The binder covers a mostly helical surface of a bacterial four helix bundle protein, where charged side chains lie among hydrophobic ones. It is a nanobody, with three binding loops called CDR1, CDR2 and CDR3. All structures and shifts in binding described here are computed, not measured.

Target sequence: MMSASEQGVSEVALRSHRDLKVWQIALDMTETLYRTTADWPKSEQYGLVSQVRRAAVSVPANIAEGAGRRTSGEFAHFIGIARGSLAELETLLIIARRLGYIEEPSFRAIMDDLFELGRMTTGLLKSLSERR

Starting nanobody sequence: QVQLVETGGGLVQPGGSLRLSCTASGFTLRYYSMNWVRQAPGKGLEWLSSISMRGGTTTYADSVKGRFTISRDNAKNTLYLQMNSLQPDDTAVYFCARDSEYYINSGFAYWGQGTQVTVSS

Structure prediction before any mutation:
Amino acid sequence: MMSASEQGVSEVALRSHRDLKVWQIALDMTETLYRTTADWPKSEQYGLVSQVRRAAVSVPANIAEGAGRRTSGEFAHFIGIARGSLAELETLLIIARRLGYIEEPSFRAIMDDLFELGRMTTGLLKSLSERR
Amino acid sequence: QVQLVETGGGLVQPGGSLRLSCTASGFTLRYYSMNWVRQAPGKGLEWLSSISMRGGTTTYADSVKGRFTISRDNAKNTLYLQMNSLQPDDTAVYFCARDSEYYINSGFAYWGQGTQVTVSS
């Protein structure tokens, strides 16, 4: 039996990107964005679809890259890159919403994910600076 | 402000059933793995069950496997524990607990005040 408290006391020994909530949420959001963009106009295949998917993949990819580094400073650097991709996604999704490619309920759900990822990466950055 | 409020406890006879609810406020439940834990009189905390953010993965302590069922309704921001075949040694205060902000399976960051379950003949 594995308990959450036993995982907590072993945090350093069990750290990997797979244990990070921000990575898990970012991966789920990326899947959602691939499905959401699948029915956008074909004329956007190399436009907004390509740009959204690249920015979406960049979020969990940079979180994973940072988590694999040996220092908190390196980790924070890659979290910063991931946050840049969150801002890019926000911009691209607002454009898509204004063009009518995404309906309000779907748009709001993804924007909630972006907001939560922004909040969690901010907290993670603060946590990393406190370890120095 | 993050709050977790457990309800549904009470007095029940051996063999009986109860359904506990845990209502979250101040955060969105769907972004967190959730847990049920209990504390019997004079004992430490015992982890009972966990459920993943999307609800697709559930795990149980051996002591409750087959009798207890964890579930969640993310739209209502509520976690549930269905408890069947209750026995006197299930008497405890039951808490729902939220996983940590940054790591899965890393310990409890927030938990409620608990709800008393008493199983006696």

Residues are numbered sequentially along each chain, not by an antibody scheme. Each design is made from the baseline, the best design so far, and compared with it. The first baseline is the starting nanobody, which cannot be placed reliably on the target.

M53K, in CDR2, is predicted to bind worse. It replaces a flexible hydrophobic side chain with a positively charged one of similar length. Neither version has a dependable pose, so the loss cannot be traced to a contact.

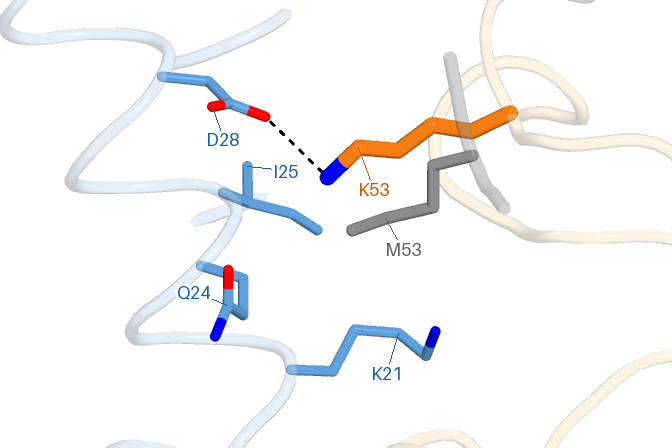
M53K with target K21, Q24, I25 and D28, showing the old side chain in gray, the new one in orange and target residues in blue. The close-ups each come from a single predicted structure, whose polar contacts are dashed; a bond that most other predictions lack is treated as absent in the text.

Combining I104D and S106D in CDR3 lowers predicted affinity. The loop gains two negative charges and gives up a hydrophobic side chain. Either could be costly, but the placement remains uncertain and the two changes cannot be separated.

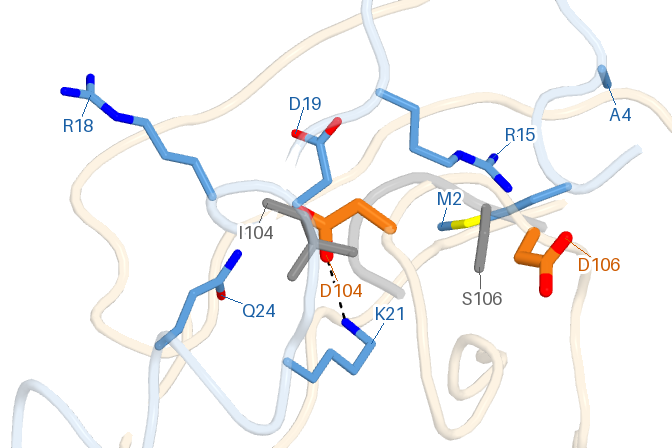
I104D and S106D with target residues including R15, R18, D19 and K21.

The CDR1 change Y32R ranks lower. An aromatic ring gives way to a long, positive side chain, again with no trustworthy interface to explain the result. The starting nanobody remains the baseline.

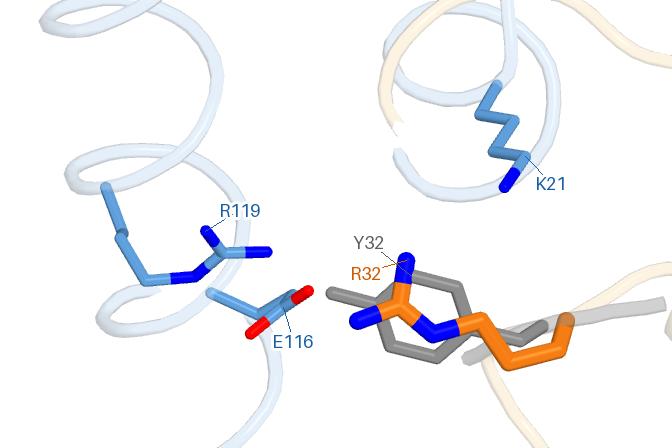
Y32R with target K21, E116 and R119.

A design with Y31F in CDR1 and S100P and Y103F in CDR3 is predicted to bind worse. All three changes remove a hydroxyl group, and proline also restricts the backbone. Without a settled pose, it is unclear which of these effects matters.

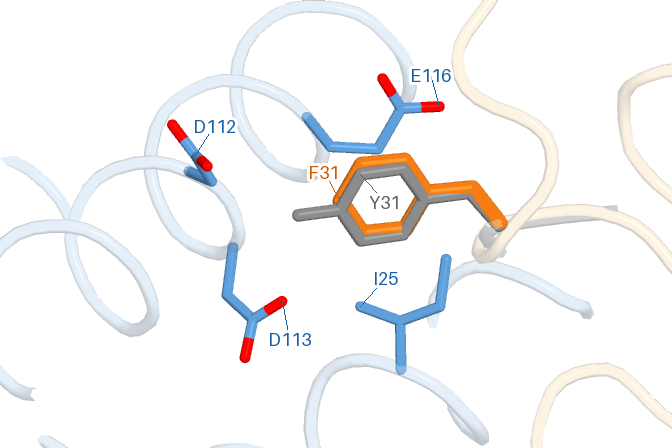
Y31F with target I25, D112, D113 and E116.

G107R, in CDR3, ranks higher and becomes the baseline. The nanobody now takes a definite position on the target, yet R107 makes no lasting contact with it. Replacing a flexible glycine may alter the shape of the loop, but direct contacts do not account for the gain.

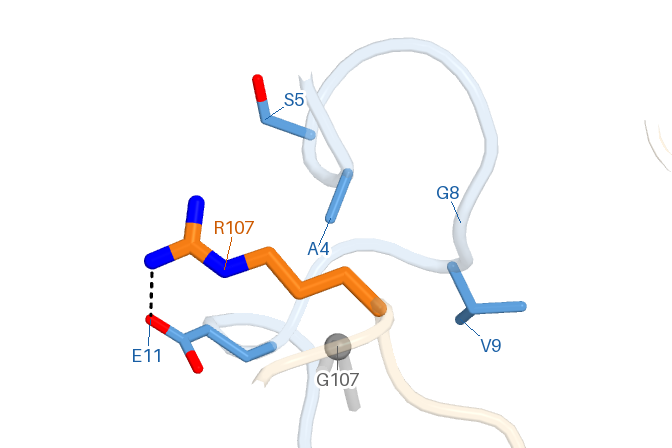
G107R with target A4, S5, G8, V9 and E11.

With S100G and Y102L in CDR3, predicted affinity is higher, and both changes are carried forward. Where S100 only grazes target K21, G100 forms a hydrogen bond to it through the backbone. Y102 packs against target G123 and L124 and hydrogen-bonds to the G123 backbone. L102 instead rests against target L20, a good hydrophobic match, and keeps the position's backbone-to-backbone bond with K21. The pose shifts, bringing binder Y103 against target R15 and binder R30 into a hydrogen bond with the backbone of target A109. The loop may fit more closely, though neither change can be credited alone.

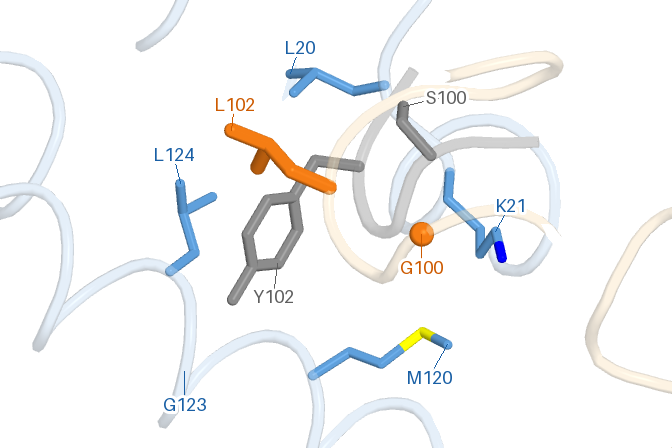
Y102L and S100G with target L20, K21, M120, G123 and L124.

E101D, in CDR3, is predicted to bind better and joins the baseline. E101 forms a salt bridge with target R119 but also lies near the negative charge of target E116. Aspartate, shorter by one carbon, keeps the bridge without that close approach, which probably relieves repulsion. Binder Y32 also gains packing against target M120.

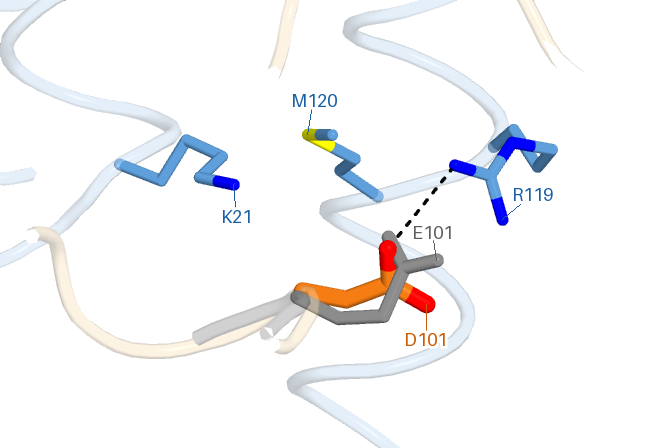
E101D with target K21, R119 and M120.

Y32E, in CDR1, lowers predicted affinity. The tyrosine hydrogen-bonds to target R119 and lies against M120, whereas the glutamate forms a salt bridge with target K21. As the pose shifts, K21 loses its salt bridge with binder D99 and its bond to the backbone of binder Y31, and comes near the like charge of binder R98. Binder L102 also leaves target L20. The new charge pair appears not to repay the contacts it displaces.

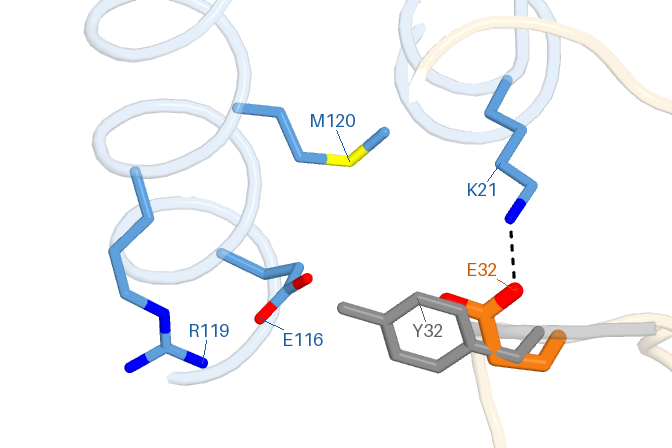
Y32E with target K21, E116, R119 and M120.

At the same position, Y32H ranks lower. Histidine hydrogen-bonds to target K21 in a shifted pose, giving up the tyrosine's contacts with R119 and M120. In this baseline, those contacts seem to be worth more than another link to K21.

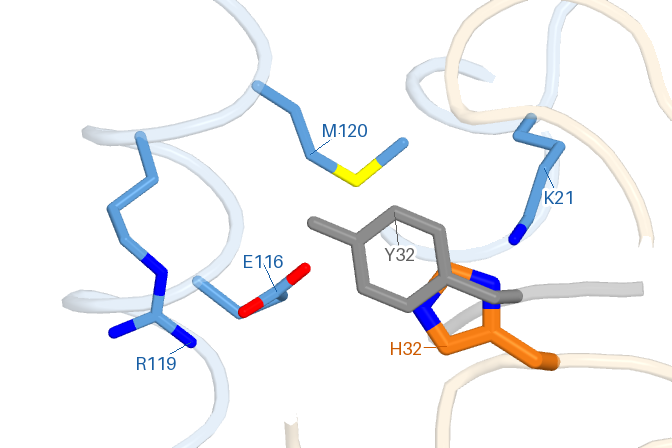
Y32H with target K21, E116, R119 and M120.

S52I, in CDR2, leaves predicted affinity about the same and is not kept. Neither side chain consistently touches the target. The pose does move: binder Y32 and M53 pack against target K21 and I25, respectively, and binder R54 pairs with target D113, while binder G100 loses its bond to K21. These gains and the loss may roughly cancel.

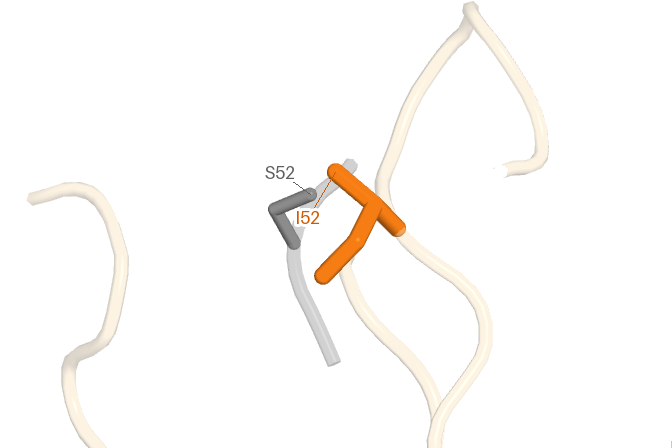
S52I, with no target residue near enough to be drawn.

M53L, in CDR2, is predicted to bind worse. Methionine brushes target K21, Q24 and I25, while leucine holds no contact and the pose shifts. The branched side chain may lack methionine's reach, although such light contacts offer only a tentative explanation.

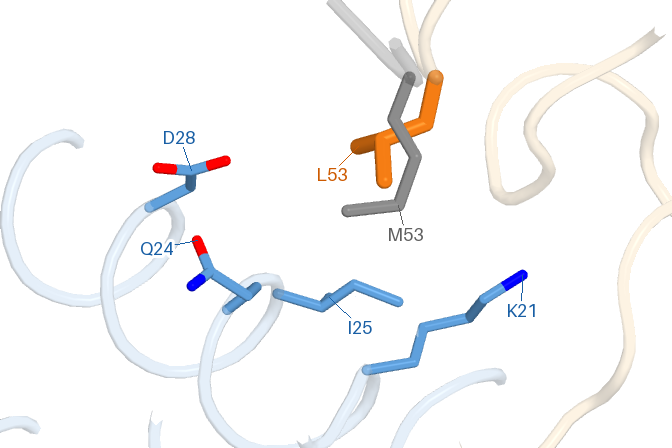
M53L with target K21, Q24, I25 and D28.

Together, the CDR3 changes D101Y, L102Y and Y103S rank far lower. The design can no longer be placed with confidence. It removes the acid that pairs with target R119, the leucine that meets target L20, and the ring that covers target R15, D19 and L20. An earlier baseline holds a pose with Y102, so the other two changes are the likelier causes, but neither is tested alone.

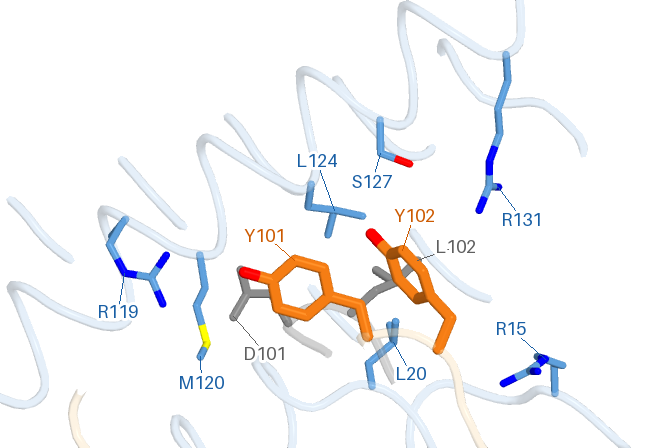
L102Y and D101Y laid onto the baseline pose, with target residues including L20, R119, M120 and L124.

With Y31N and N35D in CDR1, predicted affinity is far lower. No reliable pose remains. In the baseline, Y31 packs against target I25, D113 and E116 and hydrogen-bonds to D113 and to the backbones of D112 and D113. The smaller asparagine is unlikely to span that site. N35 has no regular target contact, but a charge there could disturb the nanobody itself, so both changes may contribute.

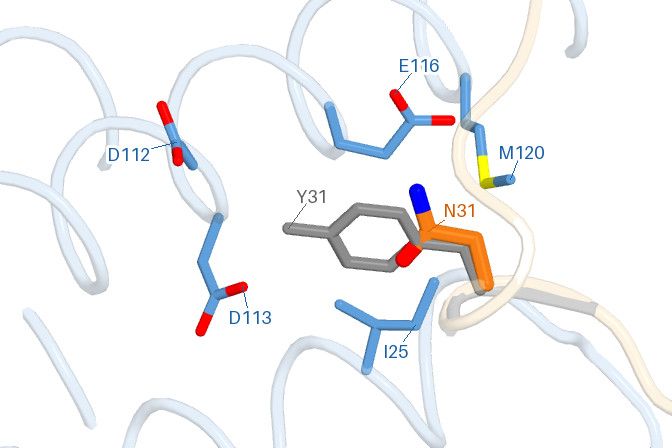
Y31N laid onto the baseline pose, with target I25, D112, D113, E116 and M120.

A design combining Y32H in CDR1, G55R in CDR2 and R107G in CDR3 is predicted to bind better, and all three changes enter the baseline. R55 forms a salt bridge with target D28, where glycine has no stable contact. H32 again trades target R119 and M120 for a hydrogen bond to K21, and position 107 holds no contact either way.

In the shifted pose, binder R54 gains packing against target I25 and a salt bridge with D113. Against this, binder Y31 loses its backbone bond to K21, binder L102 leaves target L20, and binder R98 approaches K21. Since Y32H alone ranks lower, the pairing of CDR2 arginines with target acids is a plausible source of the gain, though no design isolates G55R.

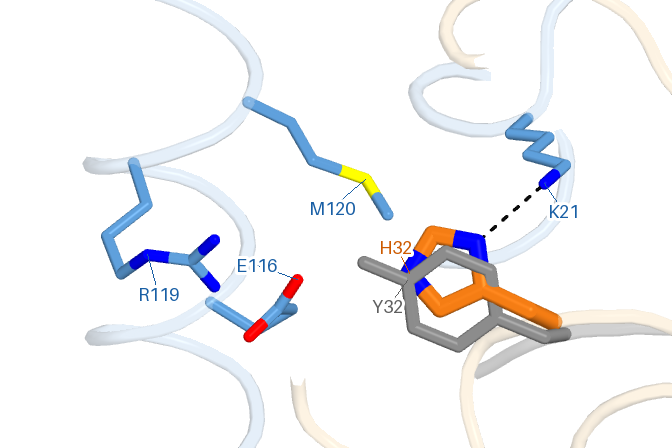
Y32H in the combined design, with target K21, E116, R119 and M120.

H32Y in CDR1 with Y103I in CDR3 ranks lower. The restored Y32 packs against target K21 and M120 in place of histidine's hydrogen bond. I103 only skims target D19, L20 and K21, whereas Y103 lies against R15, D19 and L20. Around target K21, binder Y31 regains its backbone bond, R98 moves away and M53 loses its packing. Loss of the broad ring at 103 is a likely cost, but it cannot be separated from the change at 32.

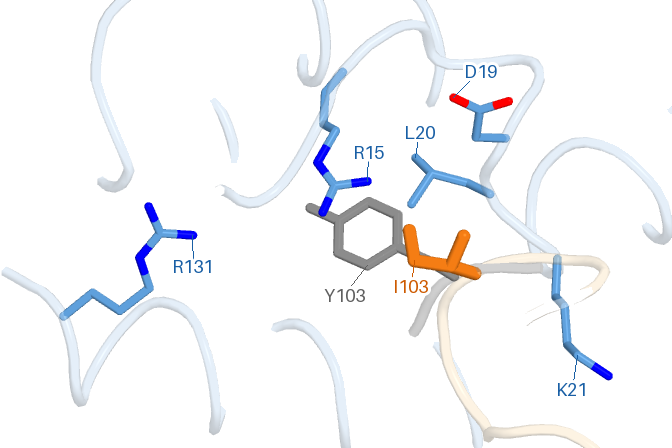
Y103I with target R15, D19, L20, K21 and R131.

The CDR1 pair G26R and R30L ranks about level with the baseline, which stays in place. Position 26 does not engage the target in either form, and L30 gives up the salt bridge from R30 to target D113. Binder R54 swaps its bridge to target D28 for a hydrogen bond to target T32, and binder D99 gains packing against target K21. The R30 bridge thus seems dispensable in this setting.

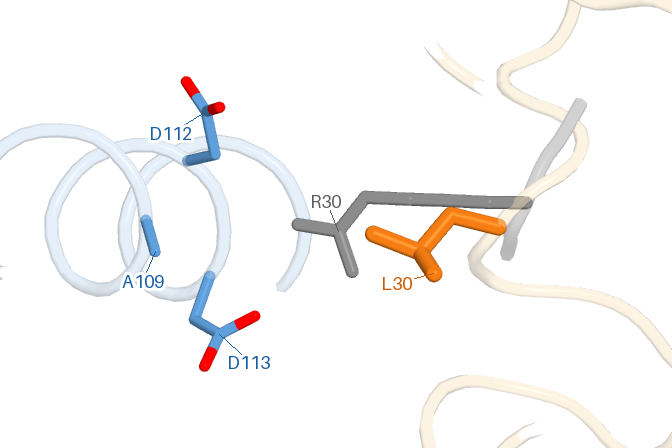
R30L with target A109, D112 and D113.

S33I in CDR1, together with D99E and Y103E in CDR3, is predicted to bind far worse. Position 33 makes no persistent contact before or after. D99 forms a salt bridge with target K21, which the longer E99 scarcely touches. E103 still packs against target D19 but loses R15 and L20 and sets one negative charge beside another. Elsewhere, binder H32 packs against K21, and binder R54 exchanges target D28 for target T32. The lost bridges and new repulsion probably share the cost.

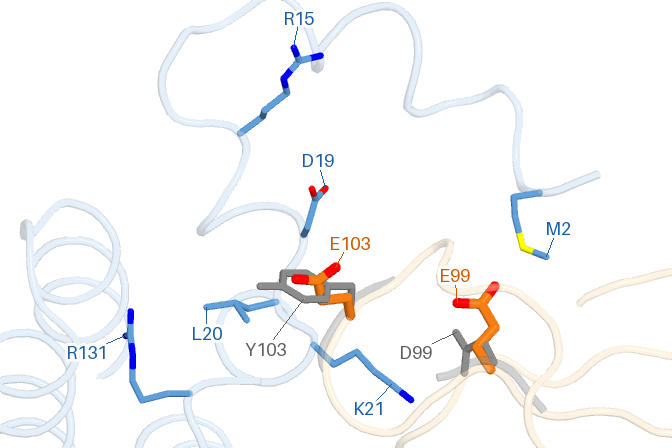
Y103E and D99E with target residues including R15, D19, L20 and K21.

The best design overall is the one produced by Y32H, G55R and R107G. It differs from the start by Y32H, G55R, S100G, E101D and Y102L, with position 107 back at glycine. It is predicted to bind far better than the starting nanobody, and its interface is modelled with confidence.

Final nanobody sequence: QVQLVETGGGLVQPGGSLRLSCTASGFTLRYHSMNWVRQAPGKGLEWLSSISMRRGTTTYADSVKGRFTISRDNAKNTLYLQMNSLQPDDTAVYFCARDGDLYINSGFAYWGQGTQVTVSS

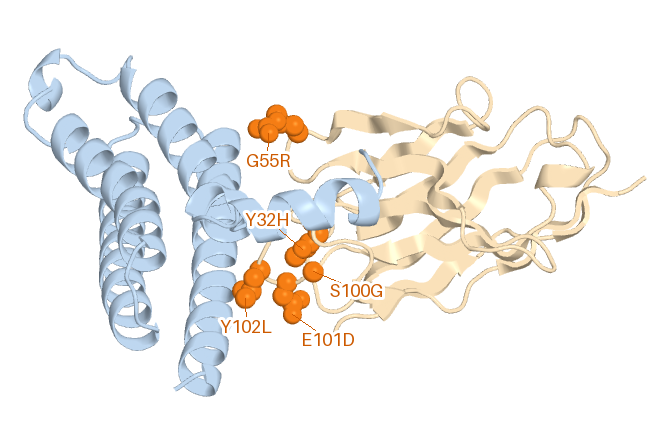
The whole final complex, with the target in pale blue, the binder in pale orange and side chains that differ from the start as orange spheres.

On this target, the predictions favor a CDR3 that lies closely along target D19 to K21. Binder D99 supplies a short acid for K21, while the backbones of G100 and L102 bond to K21 and that of I104 to D19. Leucine at 102 packs against target L124, and a broad aromatic ring at 103 covers target R15, D19 and L20. At 101, aspartate is preferred to glutamate, although its bridge to target R119 is not among the final contacts.

In CDR1, the favored design has tyrosine at 31 to pack and hydrogen-bond around target D113, while histidine at 32 appears in an improved design only alongside other changes. In CDR2, it has a flexible hydrophobic methionine at 53 against target K21 and I25, and arginines at 54 and 55 facing target D28, with R54 also reaching D113. The predictions argue against lysine or leucine at 53 and against arginine or glutamate at 32. Judging from combined changes, they also disfavor shrinking the tyrosines at 31 and 103, lengthening the acid at 99, and placing a negative charge beside target D19.